Substitutions in a minibinder against bacterial ATP synthase subunit delta

Target, ATP synthase subunit delta (possibly a single domain of it): MSTSAIAKRYARALVGIGAERKLVDQFGKELAQVRQAFASEAFLRLILESPTFPLAKKSAILADLVETLKLSEGMRAFLGLLLEKDRLSFLEQITETYRELADDMAGVQRARVISAAELDADQQKAIRECLEKQTGKTIELTVDVDPELIGGIQVEIGGRLFDACLKTQLKRIEDTLKKG

Starting minibinder: GRSRSSSMSARERRFMLKVYSFLLEFLQLQLAEARRARARASGRERRRLSRRIRRLRSMIATARRKYRAAKAA

Modelled complex:
């Protein structure tokens, strides 16, 4: 069974529990907190993923992490299962797959705008409305400012840069940004 | 070194000190084992163990630095 298939199985199970208990958003946020803790300290991953470090000590470290991050009982149980099954190495992919499943459930598409200058509320609304029309989904927009950006503005959806169909509308916003 | 822009609570600091302490204990046991094995080895196996010992010592040094930094904060 592929790594993707294993991660998908765990993510689906957690989404299902979340949907039943109305905790889908909370579990998503809690997964992101754990991902960030692992990203901030590689030694934490090293310990928890090591086959030679005793399970009892790994369990104690995990319990302390759950307490430190104030994670829900549902998330505590889920992470405990991953540890018991030696599946914490899949956490990154489980987190990504969980977010995709949760977004699909809610009819949400995430989009990232990279702009040479800050965008006001009207400009953000225009981008959101364009993307909603094209995708049929609710858009969660994140705006990053990069003054070095050639072309003035880019839109990224699902990790891909958006193509020519949106280009005309981005051009109009780019022209507005340059009129300052 | 770790960026100093990051601020930790006392609870988070205590947690990280525990992590580094467990890691150091683990790595020191692995280092002792590797040194004993190297003492009995020759040829290719001895060279492999020497590389492993160097990696373990580097990790121990890094973990000690992180421990001291977290304790001083």

All structures and changes in binding described here were predicted by computation, and none was confirmed by measurement.

1. The first variant put histidine in place of Phe26, a residue of the binder's first helix that lay against the target's loop residues Thr52 and Phe53. Compared with the starting design, the substitution seemed in the prediction to help binding greatly. His26 still touched Phe53 and formed a hydrogen bond to the backbone of Thr52. A ring with polar nitrogens probably suited a loop that offered both an aromatic side chain and exposed backbone. This variant became the reference, the best design so far, on which further substitutions were made.

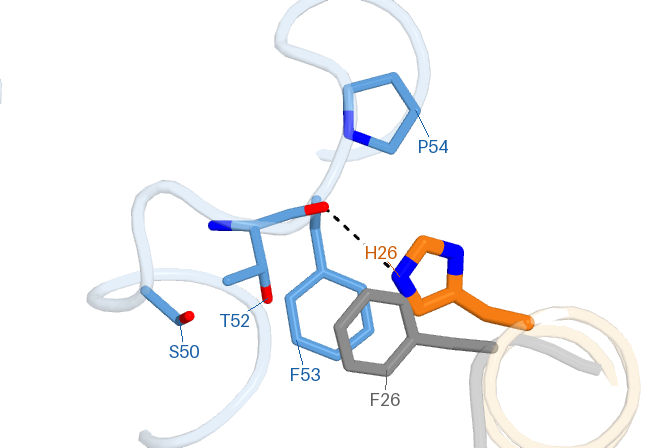
Histidine (orange) in place of Phe26 (gray), with the target's Ser50, Thr52, Phe53 and Pro54 in blue. In every panel, a dashed line is a polar contact in that particular model; only those that persist from model to model count as bonds in the text.

2. Glutamate was put in place of Met59, in the binder's second helix, which only grazed the target's Phe43 and Leu46. Checked computationally, this looked like a severe downgrade, and the reference stayed. The variant could not be placed on the target with confidence. Such light contacts do not readily explain the loss, though a charge may have been unwelcome beside these hydrophobic residues.

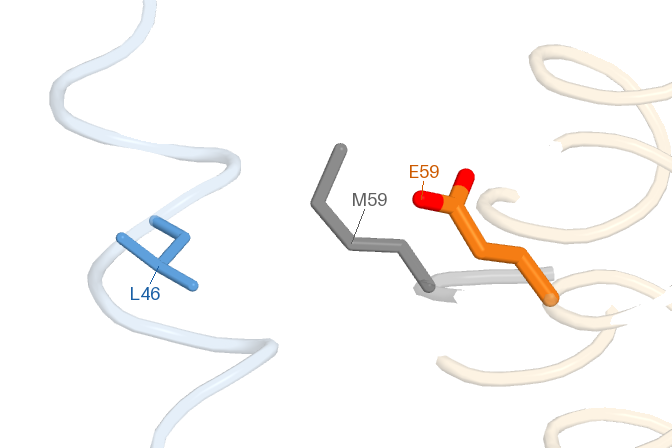
Glutamate in place of Met59, with the target's Leu46.

3. Tyrosine went in place of Gln30, a first-helix residue that just brushed the target's Thr52. Predicted binding afterward was about the same, and the substitution was not kept. Tyr30 formed a hydrogen bond to the backbone of Thr52, while the binder's His26 lost its own. One bond had apparently been traded for another.

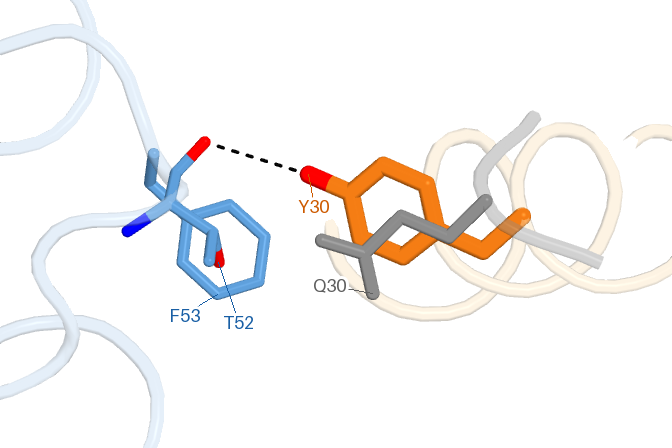
Tyrosine in place of Gln30, with the target's Thr52 and Phe53.

4. This variant had glutamate in place of Lys18, which formed a salt bridge from the first helix to the target's Asp64. With the substitution applied, binding was expected to be greatly reduced, so lysine stayed. No reliable binding arrangement emerged. The likely cause was the loss of the salt bridge, made worse by setting one negative charge near another.

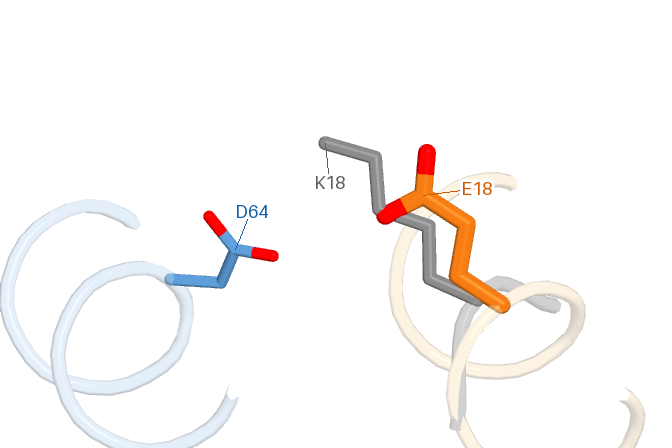
Glutamate in place of Lys18, with the target's Asp64.

5. Leucine was tried in place of Phe15, whose ring reached from the first helix to the target's helical residues Leu44, Ile61, Asp64, Leu65 and Thr68. The modelled hold on the target became much tighter, and this variant, which retained His26, became the reference. Leu15 touched only Asp64 and Leu65, but other binder residues shifted: Lys18 gained contact with Ala60 and Ile61, and Val19 with Phe43. Meanwhile the binder's Phe22 left Ile47, its Leu23 left Phe53, and His26 lost its hydrogen bond to Thr52. The smaller side chain may have let the helix settle more favorably, a reminder that one residue's contacts are a poor guide to the fit of the whole.

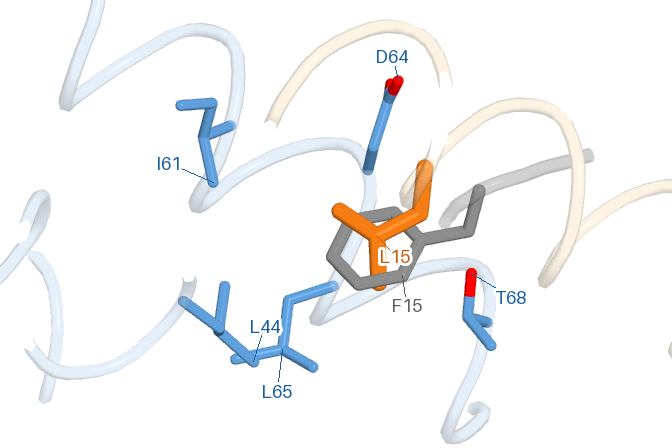
Leucine in place of Phe15, with the target's Leu44, Ile61, Asp64, Leu65 and Thr68.

6. Aspartate was put in place of Arg11, early in the first helix, which rested on the target's Thr68 and lay near the like charge of its Lys70. In the prediction this seemed to matter little for binding, and the reference was unchanged. Asp11 stayed against Thr68 and made a backbone hydrogen bond to it. Since reversing the charge brought no clear gain, repulsion from Lys70 had probably cost little.

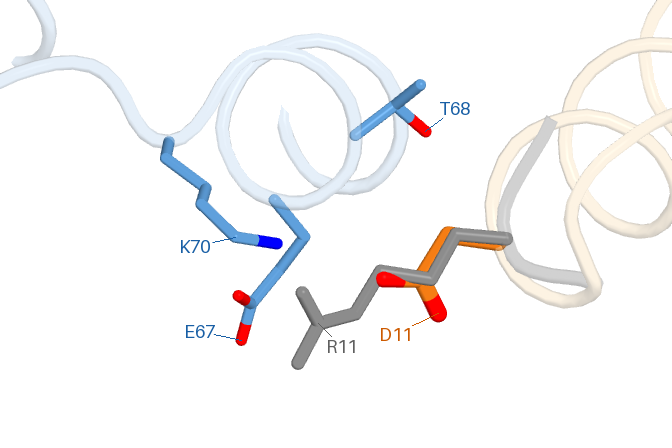
Aspartate in place of Arg11, with the target's Glu67, Thr68 and Lys70.

7. Arginine went in place of Leu23, which sat in the first helix against the target's Phe43 and Ile47. On computation this looked like a major downgrade, and leucine was retained. Arg23 still touched Phe43 but no longer Ile47. This hydrophobic patch probably favored a compact nonpolar side chain over a charged group that is costly to remove from water.

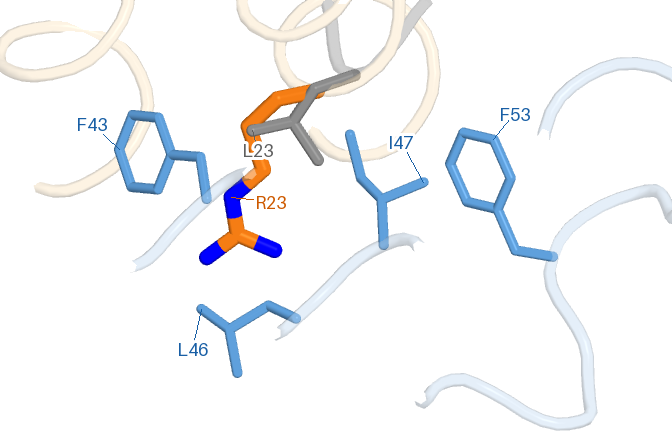
Arginine in place of Leu23, with the target's Phe43, Leu46, Ile47 and Phe53.

8. Proline was tried in place of Arg11, the binder residue beside the target's Thr68 and Lys70. Predicted binding was essentially the same, so arginine stayed. Pro11 lay against Glu67 and Thr68, with a backbone hydrogen bond to the latter, and the binder's Arg14 came to rest on Asp64. Proline is often tolerated near the start of a helix, and the position appeared largely indifferent to its side chain.

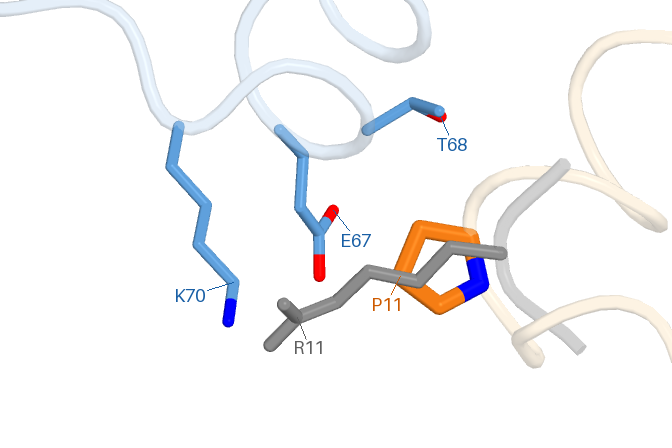
Proline in place of Arg11, with the target's Glu67, Thr68 and Lys70.

9. This variant carried asparagine in place of Arg14, a first-helix residue in only marginal contact with the target's Asp64. Binding was predicted to be roughly maintained, and the substitution was set aside. Asn14 made no lasting contact with the target, which suggested that the arginine had contributed little in this reference.

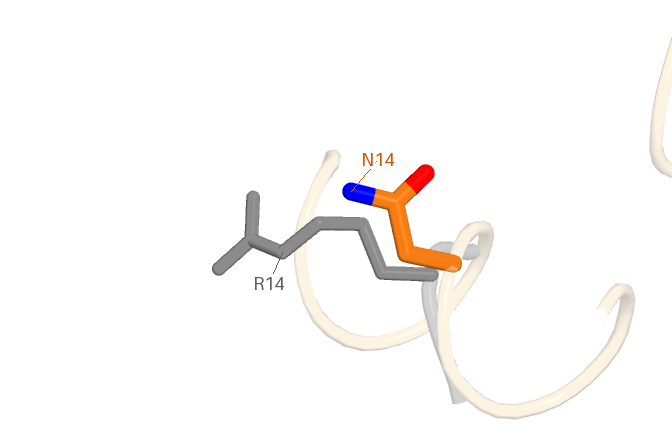
Asparagine in place of Arg14, with no target residue near enough to be drawn.

10. Arginine was put in place of Tyr20, a first-helix residue that lay against the target's Glu41 and Phe43 and formed a hydrogen bond to Glu41. The computed hold on the target became much looser, and the reference stood. Arg20 touched both residues and made a salt bridge with Glu41, but the binder's Met16 lost contact with Glu41, and its Lys18 with Ala60 and Ile61. The tyrosine ring may have seated the helix in a way that a flexible side chain could not, even with a complementary charge.

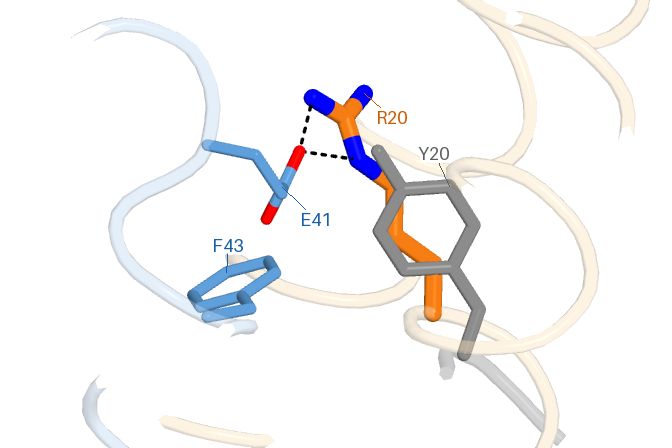
Arginine in place of Tyr20, with the target's Glu41 and Phe43.

11. Proline went in place of Lys18, which by now lay along the target's Ala60, Ile61 and Asp64 and kept its salt bridge to Asp64. In the prediction this seemed to hurt binding badly, and it was discarded. The position of the binder on the target became uncertain. Proline removed both the charge and the long chain, and probably also disturbed the helix, since it cannot donate a backbone hydrogen bond.

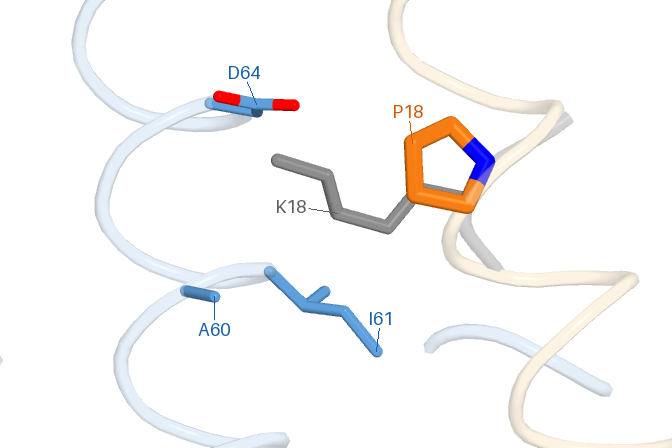
Proline in place of Lys18, with the variant laid onto the earlier design's pose and the target's Ala60, Ile61 and Asp64 drawn.

12. Two substitutions were made together: leucine in place of Arg2, in a binder loop with no stable target contact, and glutamate in place of Tyr20, the partner of the target's Glu41 and Phe43. Checked computationally, the pair looked like a steep downgrade, and neither was kept. Leu2 also stayed clear of the target, while Glu20 lost the tyrosine's contacts and sat near the like charge of Glu41. Position 20 was the likelier cause, although this variant did not separate the two.

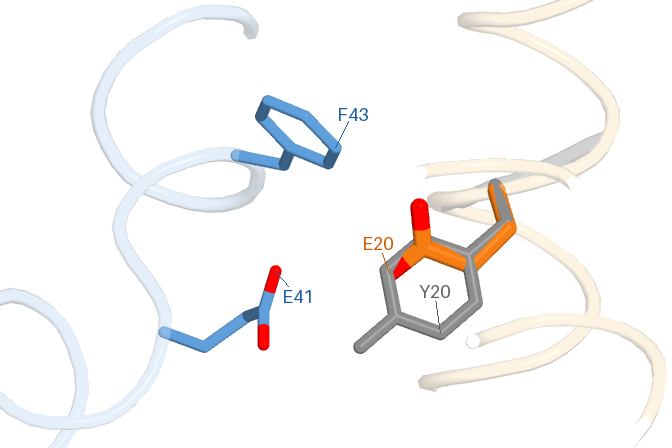
Glutamate in place of Tyr20, with the target's Glu41 and Phe43.

13. Glutamate in place of Lys18 was tried again, now in the reference containing Leu15, where the lysine touched the target's Ala60 and Ile61 besides pairing with Asp64. Predicted binding was far weaker, and lysine remained. As in variant 4, no dependable complex was obtained. The improved fit elsewhere apparently could not make up for the lost pairing with Asp64.

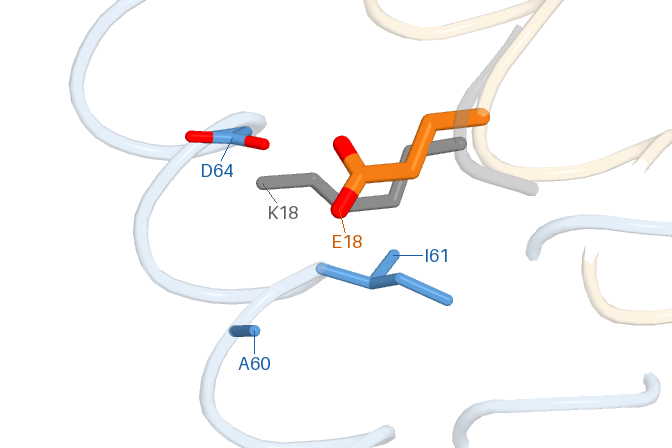
Glutamate in place of Lys18, with the target's Ala60, Ile61 and Asp64.

14. This variant combined glutamate in place of Leu23 with alanine in place of Lys66. The leucine had touched the target's Phe43 and Ile47, while the lysine, in the second helix, had lain on Phe43 and formed a salt bridge with Glu41. With both applied, binding was expected to be sharply reduced, and the reference was kept. The variant had no trustworthy placement on the target. A charge on the hydrophobic patch, as in variant 7, or the lost salt bridge could have been responsible, or both.

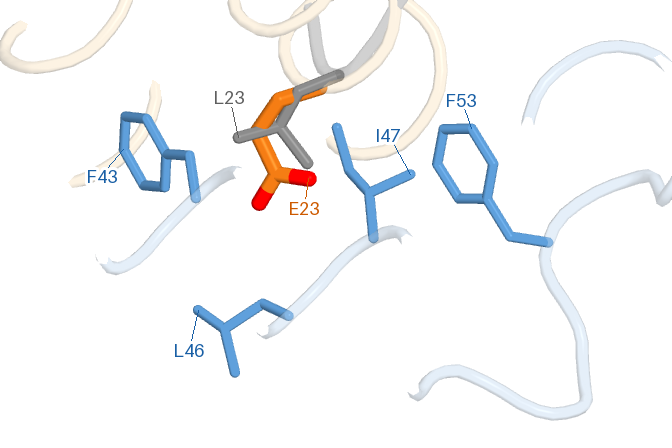
Glutamate in place of Leu23, with the target's Phe43, Leu46, Ile47 and Phe53.

15. Leucine in place of Met16 was combined with valine in place of Phe22, both in the first helix. The methionine had touched the target's Glu41, and the phenylalanine its Phe53, Lys57 and Ile61. The modelled hold on the target became tighter, and this variant became the reference. Leu16 stayed on Glu41, and Val22 kept the phenylalanine's partners while adding Ile47. The binder's His26 gained contact with Thr52, and its Val19 lost contact with Ile47. A smaller residue at position 22 may have allowed a closer fit, but neither substitution was tested alone.

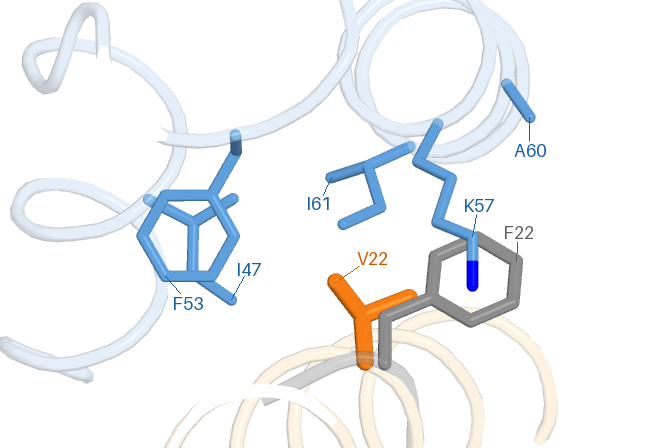
Valine in place of Phe22, with the target's Ile47, Phe53, Lys57, Ala60 and Ile61.

Variant 15 was the best design overall, carrying Leu15, Leu16, Val22 and His26. It was predicted to bind far better than the starting design, and its interface was modelled with confidence.

Final minibinder: GRSRSSSMSARERRLLLKVYSVLLEHLQLQLAEARRARARASGRERRRLSRRIRRLRSMIATARRKYRAAKAA

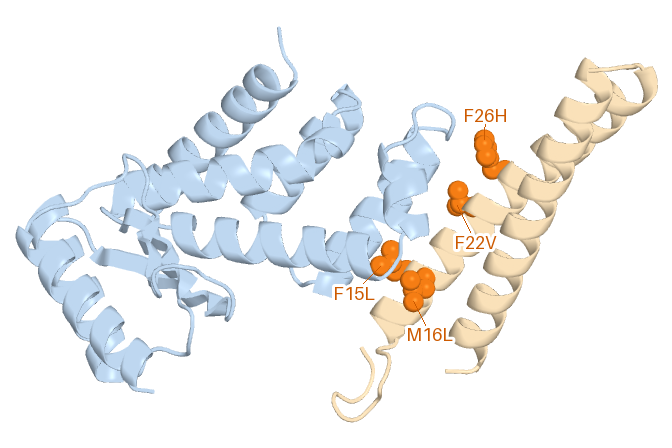
The final complex, with the target in pale blue, the binder in pale orange and the side chains that differ from the start as orange spheres.

Taken together, the predictions favored a first helix presenting modestly sized nonpolar side chains to the target's hydrophobic surface of Phe43, Leu44, Ile47, Phe53, Ile61 and Leu65. In the binder these were Leu15, Val19, Val22 and Leu23, with leucine clearly preferred to phenylalanine at position 15. Around them, the predictions favored lysine at 18 to pair with the target's Asp64, tyrosine at 20 to meet its Glu41 and Phe43, and histidine at 26 against its Thr52 and Phe53. The final model also had salt bridges from the binder's Arg14 to Asp64 and Glu67, Glu25 to Lys57, and Lys66 to Glu41, although positions 11, 14 and 30 had tolerated the substitutions tried. The changes to avoid, by these predictions, were glutamate or proline at 18, a charged residue at 20 or 23, and glutamate at 59.